# Substitutions in a minibinder against MraZ

The target was the transcriptional regulator MraZ from *Thermus thermophilus*.

Target sequence: MPFGEYQYSLDDKGRVVIPAPFRDFVEDGLVLTRGMEGCLYVFPLDRWKKIEEQLVNLPLTDAEARAFVRFFYSGAHKTRMDSASRVLIPPPLRLFAGLKEGGEVVIAGAPGRLEIWSQERWWKAIEEVLAKPPAPEALKGLVG

Starting binder: MEPVEEAVIDLYLAGEIDEFVALMFMVWYRLQRRYGGGPLSQSEAPRIAIEVWELLRRYRERR

Predicted complex (target, then binder):
Amino acid sequence: MPFGEYQYSLDDKGRVVIPAPFRDFVEDGLVLTRGMEGCLYVFPLDRWKKIEEQLVNLPLTDAEARAFVRFFYSGAHKTRMDSASRVLIPPPLRLFAGLKEGGEVVIAGAPGRLEIWSQERWWKAIEEVLAKPPAPEALKGLVG
Amino acid sequence: MEPVEEAVIDLYLAGEIDEFVALMFMVWYRLQRRYGGGPLSQSEAPRIAIEVWELLRRYRERR
Repeated sequence: MPFGEYQYSLDDKGRVVIPAPFRDFVEDGLVLTRGMEGCLYVFPLDRWKKIEEQLVNLPLTDAEARAFVRFFYSGAHKTRMDSASRVLIPPPLRLFAGLKEGGEVVIAGAPGRLEIWSQERWWKAIEEVLAKPPAPEALKGLVG
Repeated sequence: MEPVEEAVIDLYLAGEIDEFVALMFMVWYRLQRRYGGGPLSQSEAPRIAIEVWELLRRYRERR
């Protein structure tokens, strides 16, 4: 299970370095997708396959379920680290997550995934938790 | 509660989707319904995740 947070920059081509502690987690390839918090989620391929298998069980005759699948699944991007352990983030995902070339990026571990955040959005989310921490029971819903 | 959310909870309780998939759907759905899904609504996702998680727990415990 990956944990920790690391601060990097997005380069002029839209690539970000994967922190060394996380490289084994995604060494066989990864999927980038939109996160509910306005970040990107990063899944190793085997975890993505298990998520993918469950999406077909959603009530897809319902328009809202199809819209969710378009948001989460149809926007996903399968890729892998290059020889310098960098990942290219496609322009639509950069726009969604507020990532700018040359800008600061936070890469954080979460249960079963990595998250890629703009620095601004990351600290805003952390600030809200620190200002009024939720009850201990409520924290369980945040770890996915 | 909306019918699509009830259907998702039923799938979760039946083991057809896990807690993570159920949570993702319901948080996304509530963000769309309450806030239209824009950038401002994304900041509300942690609070909605907590309420959805508590709801899923209540249903699981009643089973």

All structures and binding changes were computed predictions, and none was checked by measurement.

## Helix 1, the following loop and helix 3

In the Val4Leu/Glu16Lys variant, the binder's predicted hold on the target was stronger. In helix 1, the longer Leu4 kept valine's contact with target Asp62 and reached Pro59, which binder Val8 no longer touched. Loop residue 16 retained its backbone hydrogen bond to target Asn57. Either substitution could have helped, and both entered the parent sequence.

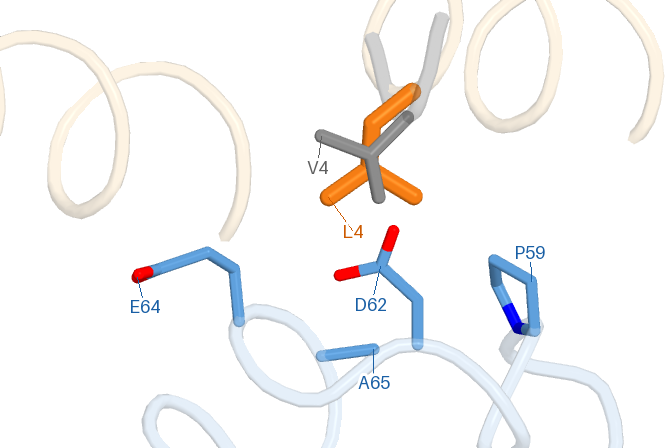
Val4Leu near target Pro59 and Asp62, with the old side chain gray, the new one orange and target residues blue. Only one of the repeated predictions is pictured each time, with dashes for its possible hydrogen bonds; the text goes by what most predictions agree on, which may be fewer bonds.

Ile17Ser/Ser43Arg was predicted to be a severe impairment. Loop residue Ile17 had rested against target Gln54, while Ser43 in helix 3 had grazed target Glu128. The variant could not be placed reliably on MraZ, so its contacts offered no explanation.

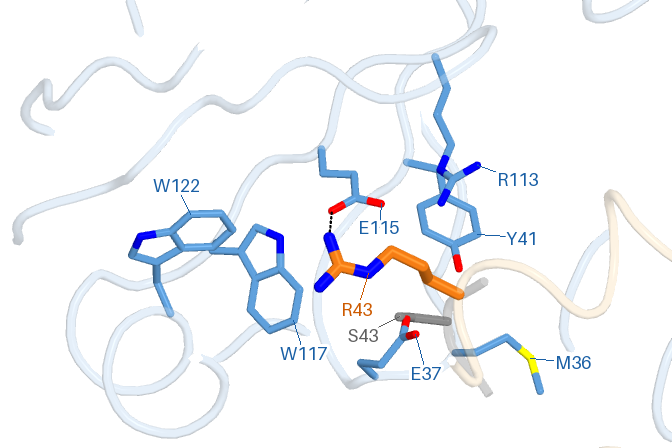
Ser43Arg, with the old binder superimposed on the new placement, near target Met36, Glu37 and Arg113.

Relative to the parent sequence, Leu4Asn/Ile17Leu/Ile50Tyr/Trp53Glu made a far poorer predicted binder. Asn4 traded nonpolar packing for hydrogen bonds to target Asp62 and Glu64, and Leu17 added target Leu58. In helix 3, position 50 lost target Pro134 and Ala138, and position 53 lost target Glu137 and Lys140. Lost packing may have outweighed the new bonds, but no single substitution could be blamed.

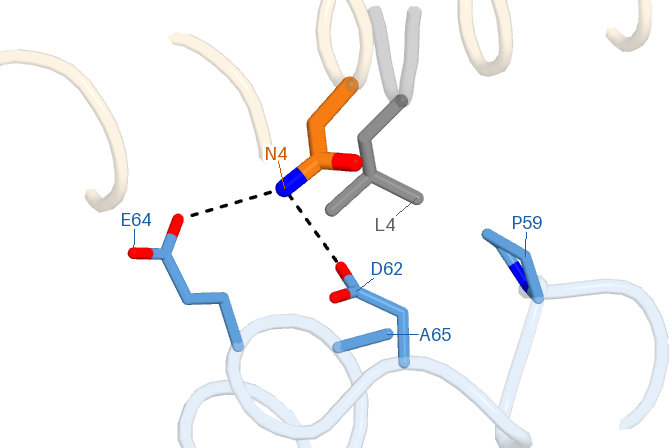
Leu4Asn beside target Pro59, Asp62 and Glu64.

With Ile50Tyr/Arg57Leu, the modelled hold was essentially unchanged, and the parent sequence was kept. Tyr50 retained target Pro134 but not Ala138, while Leu57 reached target Gly141 and Leu142, where arginine had made no lasting contact. Tyr50 alone thus seemed unlikely to explain the preceding loss.

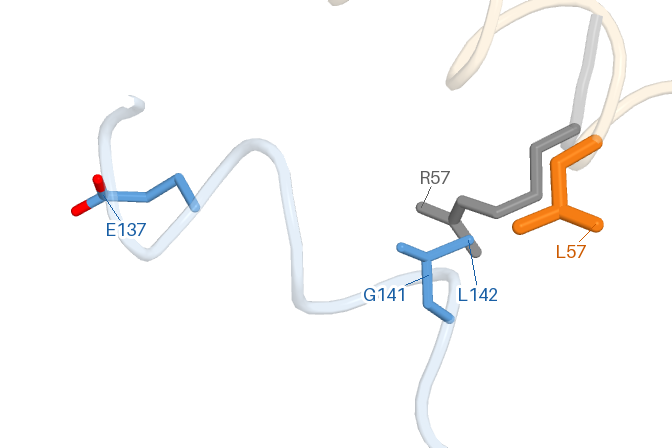
Arg57Leu beside target Gly141 and Leu142.

## Helix 2 and the hydrophobic patch

Leu11Asn/Trp28Met was a probable impairment to computed binding. Trp28 in helix 2 had spanned target Met36, Glu64, Ala67, Phe68 and Phe71; methionine gave up Glu64 and Ala67. Asn11 replaced leucine's glancing contacts with a hydrogen bond to the backbone of target Asn57. A flexible chain may have covered this patch less well than a broad ring, although Asn11 could also have cost something.

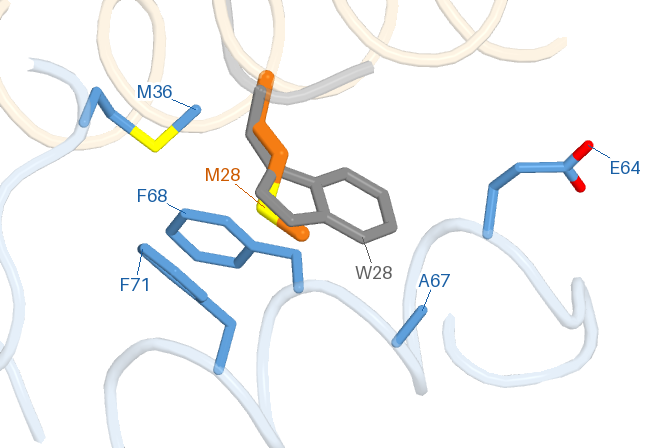
Trp28Met among target Met36, Phe68 and Phe71.

Compared with the parent sequence, Phe25Ile/Val27Leu gave an equivalent predicted binder and was not retained. Position 25 kept target Phe68 and exchanged Ala65 for Leu58, while Leu27 extended from target Met36 to Glu37. Binder Leu4 shifted from target Pro59 and Asp62 to Ala65. An aliphatic side chain apparently sufficed at position 25.

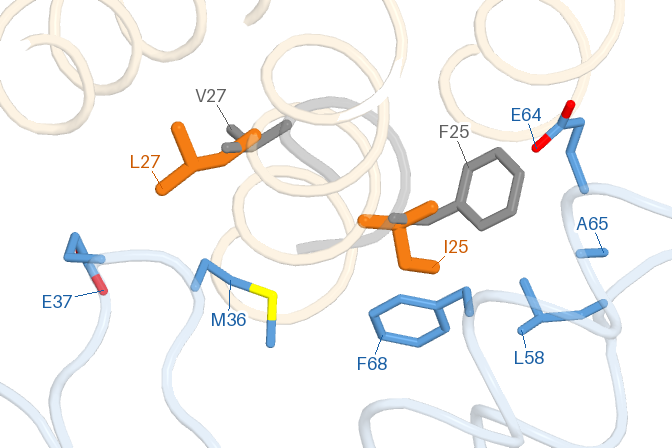
Phe25Ile/Val27Leu near target Met36, Glu37, Leu58 and Phe68.

In the Val21Ile/Ser41Arg variant, the expected hold was about the same, so the parent sequence stood. Valine had touched target Gln54, and isoleucine added Ile51 and Leu55. However, binder Phe20 lost target Ile51, suggesting that packing was partly redistributed. Position 41 in helix 3 engaged the target in neither form.

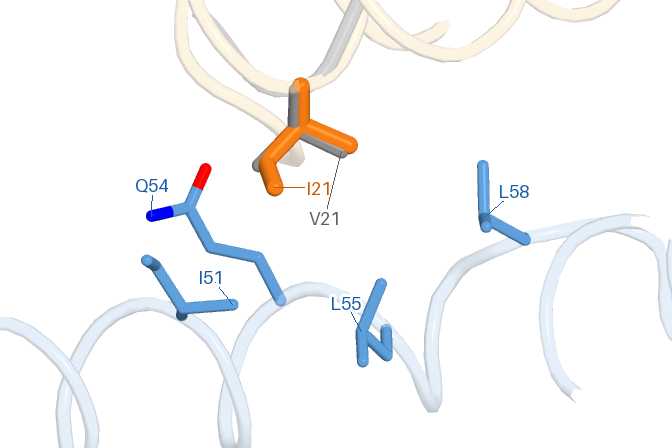
Val21Ile beside target Ile51, Gln54 and Leu55.

## Polar surroundings of helices 2 and 3

Arg47Glu/Arg57Asn was computed to be a slight impairment. Glu47 replaced a like-charge approach to target Lys132 with a salt bridge, and the previously free position 57 brushed target Glu137. Elsewhere, binder Gln42 lost target Glu37. Given the improved charge pairing, these contacts did not readily explain the decline.

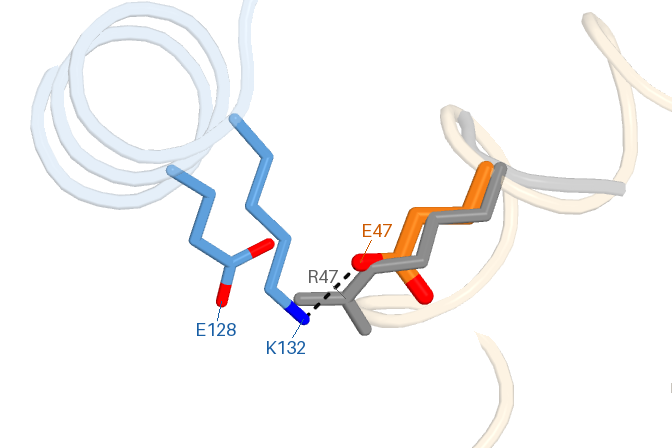
Arg47Glu near target Glu128 and Lys132.

Against the parent sequence, Val27Thr/Gln32Lys made a better predicted binder. Thr27, similar to valine in shape, stayed against target Met36. Further along helix 2, Gln32 had lacked a stable partner, whereas Lys32 formed a salt bridge with target Glu64. That bridge was the likelier cause, though it was not tested alone. Both substitutions were carried forward.

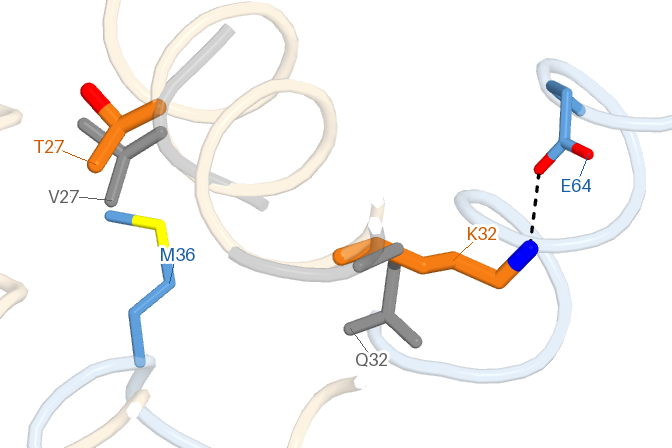
Val27Thr/Gln32Lys with target Met36 and Glu64.

The computed hold of Gly37Asn/Trp53Ser was about equal to that of the new parent sequence, which was retained. Neither loop position 37 nor position 53 made persistent target contact before or after. Trp53 had already lost its earlier partners, which may explain why its ring was dispensable.

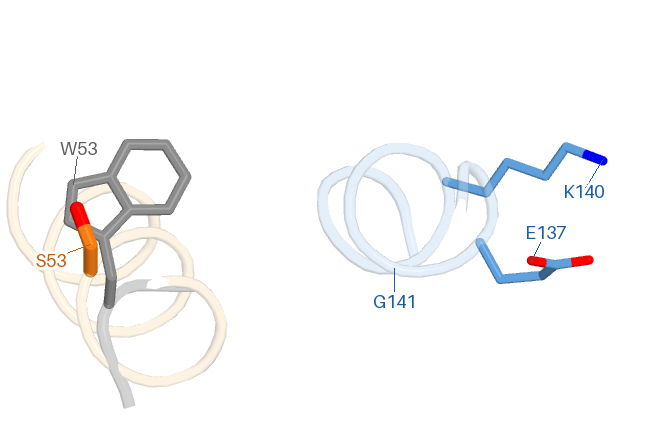
Trp53Ser with target Glu137, Lys140 and Gly141.

## The contact faces of helices 2 and 3

Phe20Tyr/Thr27Val/Ala45Glu/Trp53Ile was a probable wash in predicted binding and was set aside. Tyr20 gave up target Tyr41 and Phe72 but met Arg47 and hydrogen-bonded to Arg113 and the Pro111 backbone. Glu45 left target Met36 and formed a salt bridge with Arg113, while lying near the like-charged Glu37. Val27 kept target Met36, and position 53 remained free. Binder Asp18 lost its salt bridge to target Arg47, so gains and losses may have cancelled.

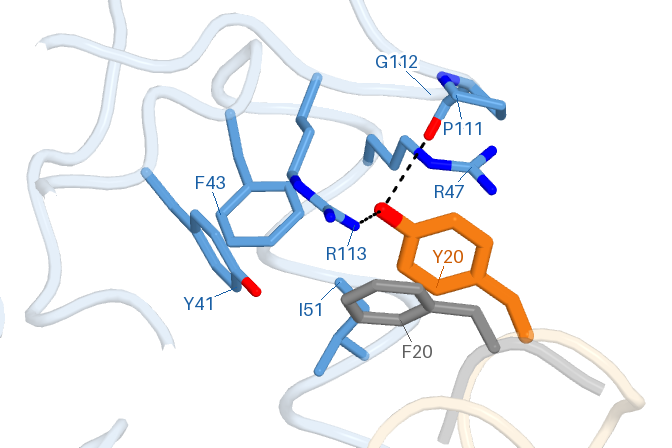
Phe20Tyr among target Phe43, Arg47, Pro111 and Arg113.

Relative to the parent sequence, Trp28Val/Gln42Lys produced a far poorer modelled binder. Val28 retained only target Phe68 and Phe71, losing Met36, Glu64 and Ala67. Lys42 preserved glutamine's contacts with target Glu37 and Gly38 but brought its positive charge near Arg121. Both changes could have hurt, and the decline with Met28 likewise suggested a need for bulk at position 28.

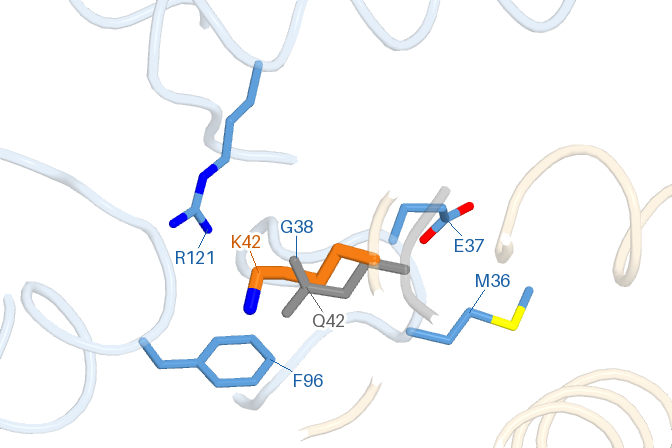
Gln42Lys near target Glu37, Gly38 and Arg121.

In the Val21Ile/Pro39Glu/Ile48Val/Tyr59Glu variant, the predicted hold was slightly stronger. Ile21 again added target Ile51, and Glu39 in helix 3 formed a salt bridge with target Lys124, where proline had had no partner. Positions 48 and 59 stayed out of regular contact. The bridge was a plausible but unproven contributor, and all four substitutions joined the parent sequence.

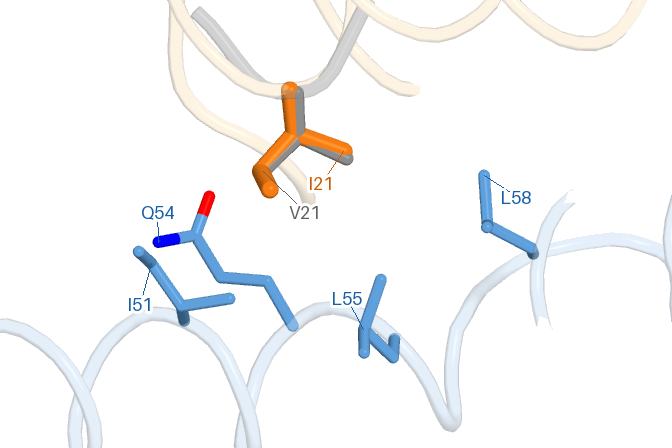
Val21Ile near target Ile51 and Gln54.

Ile21Val/Ala49Ser was predicted to make little difference and was not adopted. Val21 kept target Gln54 but released Ile51, while position 49 in helix 3 had no consistent partner as either residue. Isoleucine at position 21 therefore seemed to contribute little.

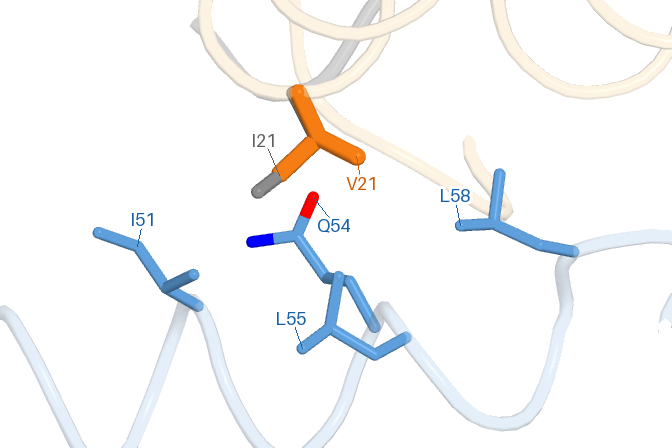
Ile21Val near target Ile51 and Gln54.

## The interface as a whole

The best design was Val4Leu/Glu16Lys/Val21Ile/Val27Thr/Gln32Lys/Pro39Glu/Ile48Val/Tyr59Glu. It was predicted to bind far better than the starting binder, with a confidently modelled interface.

Final sequence: MEPLEEAVIDLYLAGKIDEFIALMFMTWYRLKRRYGGGELSQSEAPRVAIEVWELLRRERERR

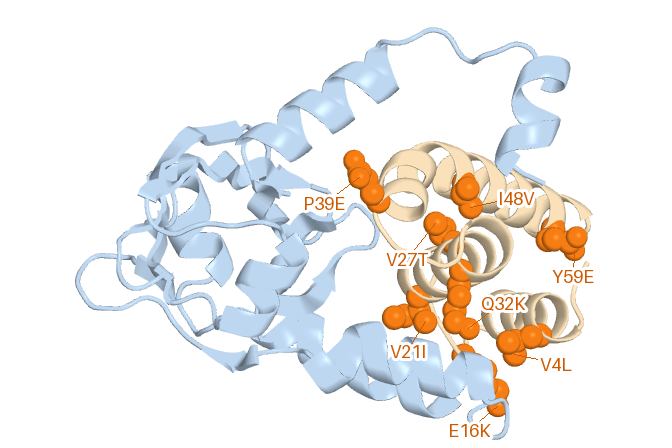
The final complex, with the target pale blue, the binder pale orange and side chains differing from the start as orange spheres.

The predictions favored a hydrophobic face on binder helix 2, formed by Phe20, Met24, Phe25 and Trp28, against target Met36, Tyr41, Phe43, Phe68, Phe71 and Phe72. Position 28 appeared to need a large ring, whereas position 21 accepted valine or isoleucine, 25 accepted isoleucine, and 27 accepted valine, threonine or leucine. Binder residues 16 to 18 lay along target Gln54 and Asn57, and Leu4 with Lys16 was preferred to the original pair.

Around this core, the favored designs matched charges, pairing binder Asp18, Lys32 and Glu39 with target Arg47, Glu64 and Lys124, respectively, although an added salt bridge did not always bring a gain. The changes to avoid, each inferred from variants with several substitutions, were shrinking Trp28, placing a positive residue at binder position 42 near target Arg121, and replacing binder Leu4 or Ile17 with a small polar side chain.